Designing a nanobody against phenol hydroxylase P5

The nanobody covers a stretch of this Bacillota protein where a strand runs through a loop into a helix, offering an aromatic ring, polar groups and charges of both signs. Every structure and binding effect here comes from modelling, and none is an experimental finding.

Target: MTIKVNFKKSDKIVEVFSGRSLLSIARESNVFIPSPCGGNARCGGCRVKILEGNDLEDISAEEYLRLKDEEIEKGFRLACSYIVKEDIEVEV

Starting nanobody: QVQLQESGGGLVQPGGSLRLSCAASGSISIIQNMGWYRQAPGKQREPVAISTHDGSTEYAEPVKGRFTISRDNAQNKVYLQMNSLKPEDTAVYYCWLENGEVADVSWGQGTQVTVSS

Backbone model:
């Protein structure tokens, strides 16, 4: 199944297969997301804001360790840990 | 670094078949997904087919039932069998590989497929 990711600040909408990490999709789309630890979810440096379509049922343990409850409520996620299953709009 | 090389493209009449091949070489750590994208002139690159690490395959709607992806993990190759080709399948087809552990993506140089009467 394919889904669409809208990188709002880059004005890029890309169609990709579902079930891939947001960081991987950004890299294939030439959209820069900081990844100081190389995408291993150890540092929280791949923080992005999901504006639409945030999948709140699959927040990873690493995200709970790296993001404050307030940040999660505001839509912040870790791109390297976010698996895209449905259409989303993202602010980087 | 992973290097990807496509082959098998060409000119074919509508209703014809082609088989694309892609060989991966270089510093290959963990291959999660392999697949094919295509880009027609003046259009955005779009997904075609994916073979996931668990052996599953998925296809974009325009090619379902006509295209078949397969992979040879021993030789680090992926194939795309394209049947019942239509003019709208005309594009540069790119082999693609993802290392899911570190979200690293590699692309081939592309191979031209032209479907024309």
């Amino acid at each position: 199944m394919t889904i669409k990711v809208n990188f709002k600040k880059s004005d890029k909408i890309v169609e990709v297969f579902s079930g891939r990490s947001l960081l991987s999709i950004a890299r294939e789309s030439n959209v820069f997301i900081p990844s100081p630890c190389g995408g291993n979810a150890r540092c929280g440096g791949c923080r992005v804001k999901i504006l639409e379509g945030n999948d709140l049922e699959d927040i990873s343990a690493e995200e709970y360790l790296r993001l404050k409850d307030e940040e999660i409520e505001k839509g912040f996620r870790l791109a390297c840990s976010y698996i895209v299953k449905e259409d989303i709009e993202v602010e980087v | 670094q992973v290097q990807l090389q496509e082959s098998g493209g060409g000119l074919v009449q509508p209703g014809g078949s082609l088989r694309l091949s892609c060989a991966a070489s270089g510093s290959i750590s963990i291959i999660q997904n392999m697949g094919w994208y295509r880009q027609a002139p003046g259009k955005q690159r779009e997904p075609v087919a994916i073979s996931t690490h668990d052996g599953s395959t998925e296809y974009a709607e325009p090619v379902k039932g006509r295209f078949t992806i397969s992979r040879d993990n021993a030789q680090n190759k992926v194939y795309l069998q394209m049947n019942s080709l239509k003019p709208e399948d005309t594009a540069v087809y790119y082999c693609w590989l993802e290392n899911g552990e570190v979200a690293d993506v590699s692309w081939g140089q592309g191979t031209q497929v032209t479907v024309s009467s």

Numbering runs sequentially along each chain, without an antibody scheme. At the start, the binder's framework and CDR2 lie against the target's strand, around F17, while CDR3 meets target R20 and the helix bearing S24, R27 and E28. Each step makes replacements in the incumbent, the best design so far, and is compared with it.

1. Is E58F/Y59M/W96H/E98D predicted to be the better binder? Prediction: no, worse. In the incumbent, binder W96 rests on target R20 and hydrogen-bonds to E28, while binder E98 forms a salt bridge with R20 and a hydrogen bond to S24. Shorter side chains may not reach these partners, but the variant has no reliable pose to show this.

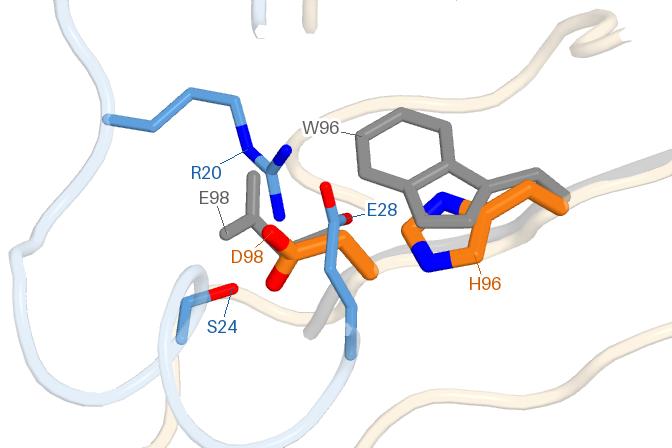
E98D and W96H, overlaid on the incumbent's pose near target R20, S24 and E28, with old side chains gray, new ones orange and target residues blue. In every panel, a dashed line is a polar contact in that particular model; the text goes by what most predictions agree on, which may be fewer bonds.

2. Is I50T/Y59L/E98L/D104K a weaker or stronger partner? Prediction: weaker, it appears. Its placement is uncertain. Leucine cannot keep binder E98's salt bridge, threonine offers target F17 less nonpolar surface than isoleucine, and lysine brings positive charge near target R27. Any of these could contribute.

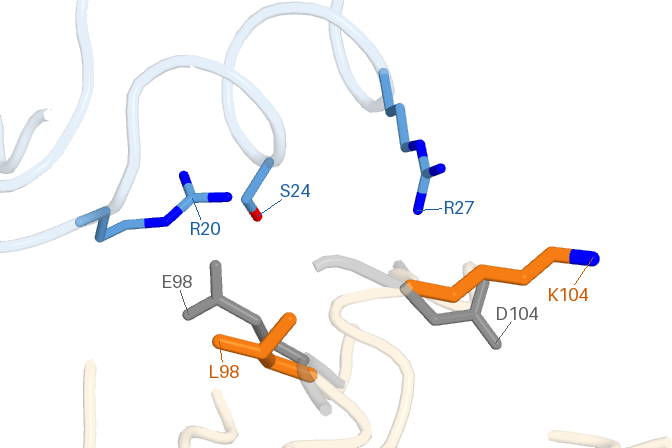
E98L and D104K, overlaid on the incumbent's pose near target R20, S24 and R27.

3. Does E98D/V102F/A103G/V105T retain less affinity than the incumbent? Prediction: yes, less. Binder A103 and V105 originally nestle against the target helix, and the backbones of 102 and 103 hydrogen-bond to target R27. Glycine and threonine might loosen this fit, though no dependable pose emerges.

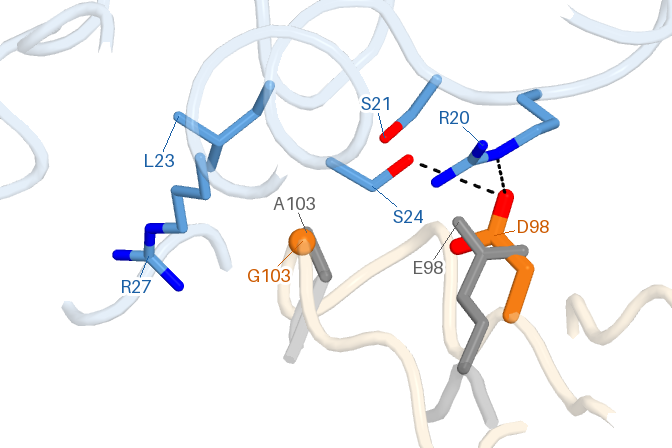
A103G and E98D beside target R20, L23, S24 and R27.

4. Hypothetically, would I50V/Y59F/A103G make binding worse or better? Prediction: worse. Each replacement trims a side chain, including binder I50 on target F17 and binder A103 on target L23 and S24. Lost packing is plausible, but the model cannot settle on a pose.

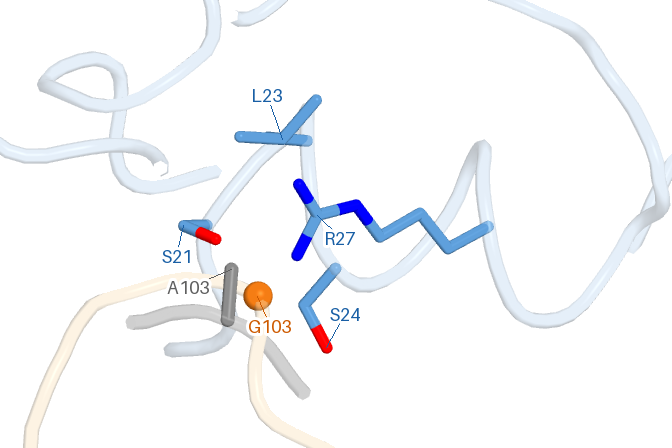
A103G beside target S21, L23, S24 and R27.

5. Is T52R/V102E/A103F better, worse or the same for binding? Prediction: about the same. Binder R52 gains a hydrogen bond to the target's S18 backbone, E102 adds packing on target G38, and binder D104 forms a salt bridge with R27. However, F103 only grazes the helix and loses its backbone bond to R27. Gains and losses may cancel, and the starting design stays.

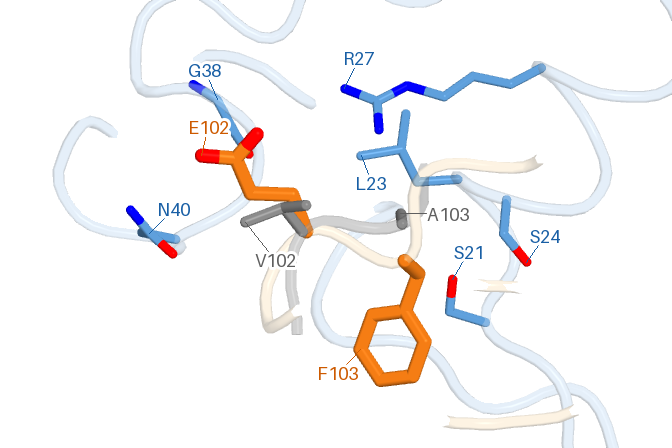
A103F and V102E near target S24, R27 and G38.

6. What is the verdict on Y59I? Prediction: beneficial, so it becomes the incumbent. This CDR2 position only brushes target F17 before and after, and binder V105 loses its packing on target S24. The contacts do not explain the gain.

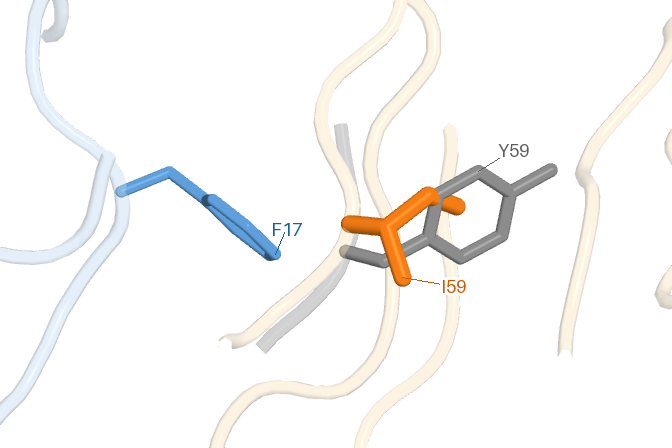
Y59I beside target F17.

7. Is V102A/A103G/V105A predicted to be the better binder? Prediction: no, far worse. All three CDR3 side chains shrink, and no trustworthy pose remains. The loop may need their bulk to sit on the target helix, and glycine's flexibility could unsettle the backbone bonds to target R27.

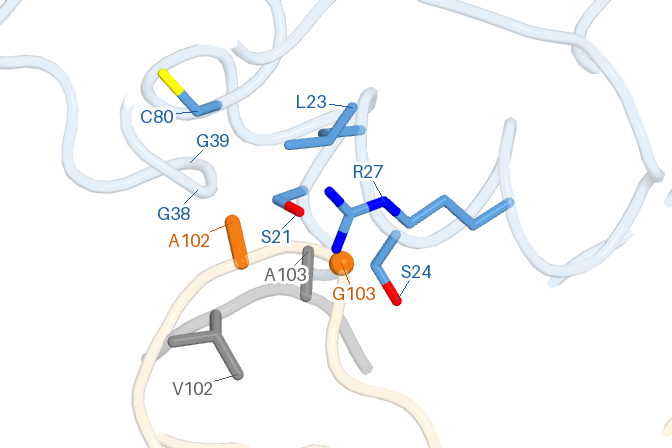
A103G and V102A near target L23, S24 and R27.

8. Is A103H a weaker or stronger partner? Prediction: stronger, it appears, and it is carried forward. Histidine keeps alanine's contacts with target L23, S24 and R27. It also packs against target G39 and C80 and hydrogen-bonds to S21 and the G39 backbone, while binder V105 regains S24. A ring with polar nitrogens seems well suited to this partly polar niche.

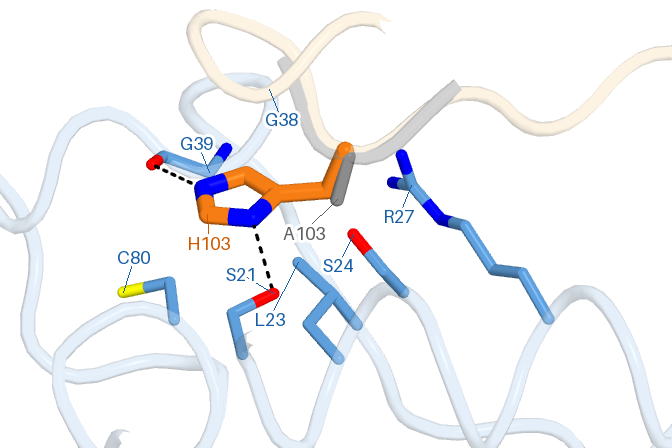
A103H among target S21, L23, S24, R27, G39 and C80.

9. Does I31E/Q32V/T52Y/I59E retain less affinity than the incumbent? Prediction: no, it holds more, and all four replacements stay. Binder Y52 hydrogen-bonds to the target's S18 backbone, where threonine made no lasting contact. The two CDR1 positions remain off the interface, E59 skims target F17, and binder V105 slips off S24. The new bond may help, but its effect is not isolated.

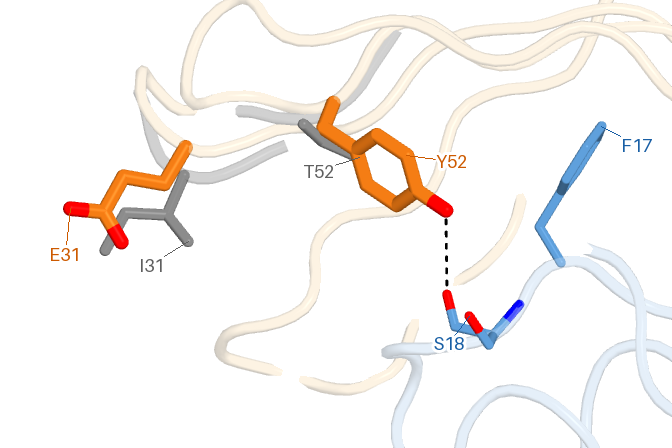
T52Y and I31E, shown with target F17 and S18.

10. Hypothetically, would Y52R/E58L/E59Y make binding worse or better? Prediction: much worse, with no convincing pose. Binder E58 had packed on target F17 and hydrogen-bonded to the M1 backbone, a bond leucine's side chain cannot make. Arginine at 52 reached target S18 in step 5, so it is not obviously the cause.

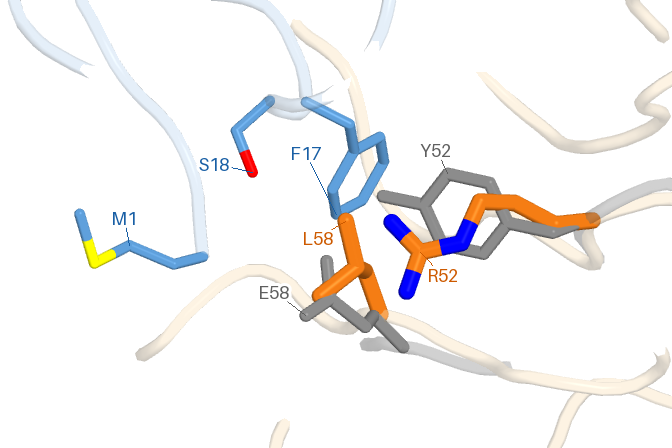
Y52R and E58L, overlaid on the incumbent's pose near target M1, F17 and S18.

11. Is I50E better, worse or the same for binding? Prediction: far worse. Glutamate still lies against target F17, which binder A60 now touches too, but binder Y52 loses its bond to S18 and binder E98 its packing on R20. Pressing a charge against a nonpolar ring is probably costly and may shift neighbouring contacts.

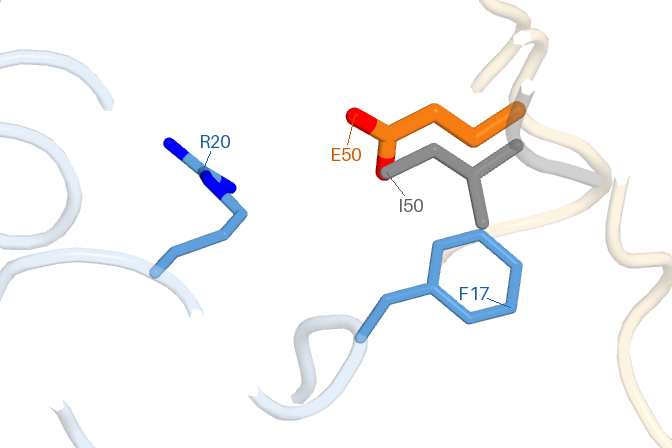
I50E near target F17 and R20.

12. What is the verdict on E58I? Prediction: detrimental. Isoleucine packs on target M1 and F17 but gives up glutamate's hydrogen bond to the M1 backbone. The lost bond or the branched shape could be responsible; either way, extra nonpolar contact does not compensate.

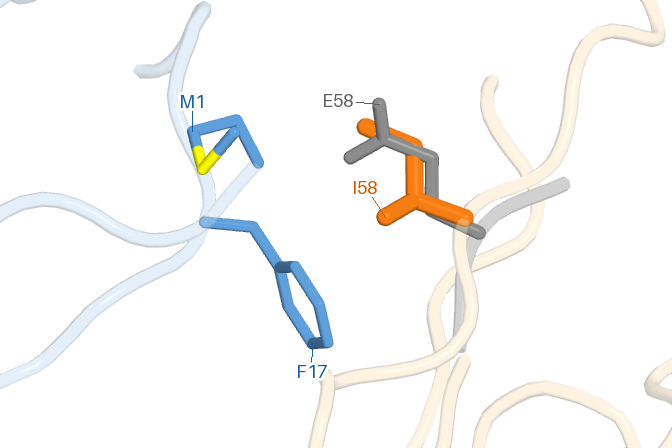
E58I beside target M1 and F17.

13. Is M34L/E58G/G100V predicted to be the better binder? Prediction: yes, better, and it becomes the incumbent. Binder G58 drops the bond to target M1 and hardly meets F17, so that bond is evidently dispensable here. Binder positions 34 and 100 make no steady target contact before or after. The contacts leave the gain unexplained, though altered loop shapes are possible.

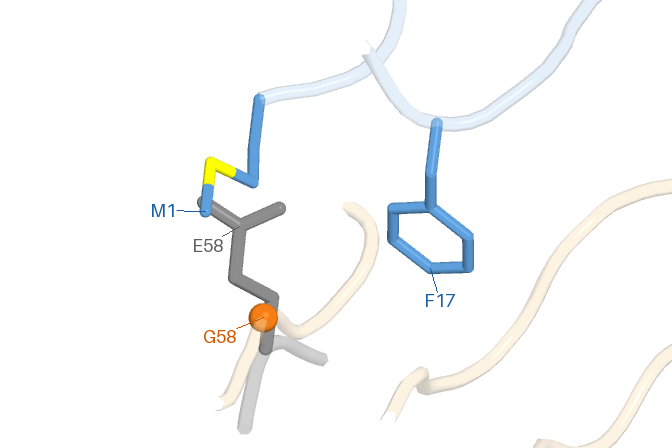
E58G beside target M1 and F17.

14. Is Y52N/G58L/E98W a weaker or stronger partner? Prediction: far weaker, it appears. The variant cannot be placed with confidence. Tryptophan removes the acid that paired binder position 98 with target R20, and asparagine may be too short to reach target S18. Leucine also restores bulk at binder position 58.

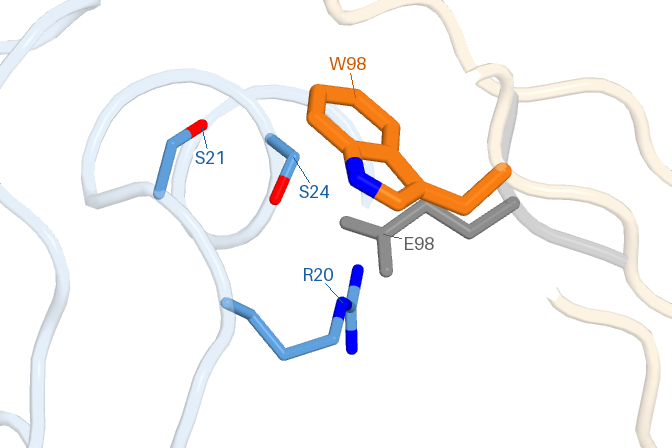
E98W near target R20, S21 and S24.

15. Does I30S retain less affinity than the incumbent? Prediction: no, about the same, and it is not kept. Neither side chain at this CDR1 position steadily touches the target. Binder P47 loses its packing on target V16, apparently at little cost.

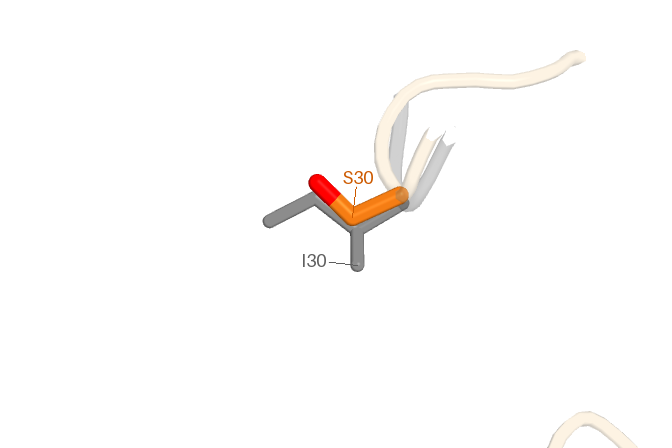
I30S, with no target residue near enough to draw.

16. Hypothetically, would G58K/E59Y/H103F make binding worse or better? Prediction: much worse. Binder K58 gains packing on target F17 and a hydrogen bond to S18, while Y59 grazes M1 and F17. Binder F103 fills histidine's niche but loses the hydrogen bonds to target S21 and G39. Those bonds probably matter, though the CDR2 replacements may share the cost.

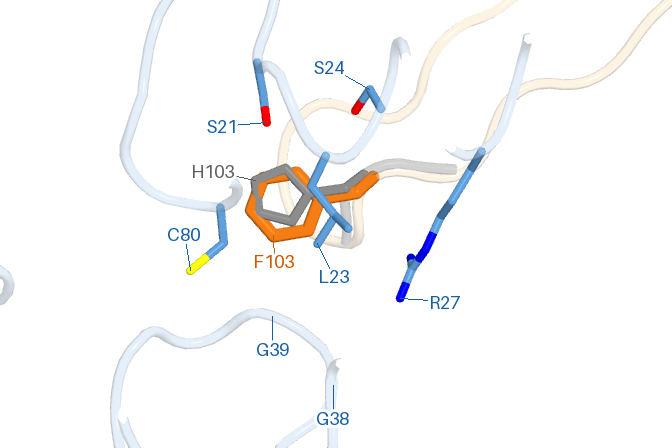
H103F among target S21, L23, S24, R27, G39 and C80.

17. Is I50H/G58F/H103S/V105K better, worse or the same for binding? Prediction: far worse, without a credible pose. Serine is probably too small to span binder H103's contacts, and histidine makes the partner of target F17 more polar. Lysine replaces a compact valine that packed on target E28. Their separate effects are unknown.

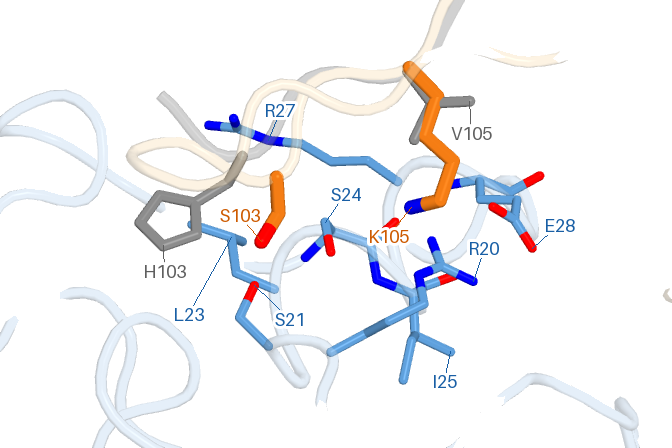
H103S and V105K, overlaid on the incumbent's pose near target S21, S24, R27 and E28.

The best design is that of step 13, carrying I31E/Q32V/M34L/T52Y/E58G/Y59E/G100V/A103H relative to the start. It is predicted to bind far better than the starting nanobody, with a confidently modelled interface.

Final nanobody: QVQLQESGGGLVQPGGSLRLSCAASGSISIEVNLGWYRQAPGKQREPVAISYHDGSTGEAEPVKGRFTISRDNAQNKVYLQMNSLKPEDTAVYYCWLENVEVHDVSWGQGTQVTVSS

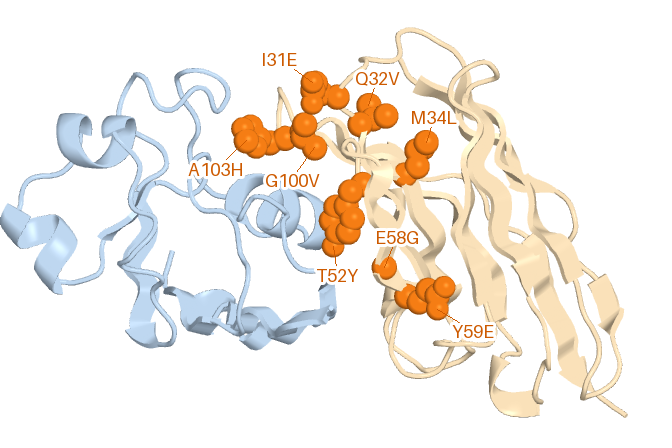
The final complex, with the target pale blue, the binder pale orange and side chains that differ from the start as orange spheres.

What does this target want? The predictions most clearly favor histidine at binder position 103, packing and hydrogen-bonding between the target's helix and loops, and a nonpolar isoleucine at 50 against target F17. With less direct support, they favor glutamate at 98 for target R20 and S24, tyrosine at 52 for the S18 backbone, and valines at 102 and 105 along the helix.

Binder W96 and framework residues Y37 and W107 hold the region around target R20 and E28, while binder Q44 and P47 meet the strand. Of these, only W96 is ever varied, and never alone.

The predictions argue against an acid at binder position 50 and against large hydrophobic residues at 58, where glycine is accepted. Every combination that replaces E98 or puts glycine at 103 also fares worse. Added contacts alone do not ensure better predicted binding, so the chemistry of each side chain needs to suit the surface it meets.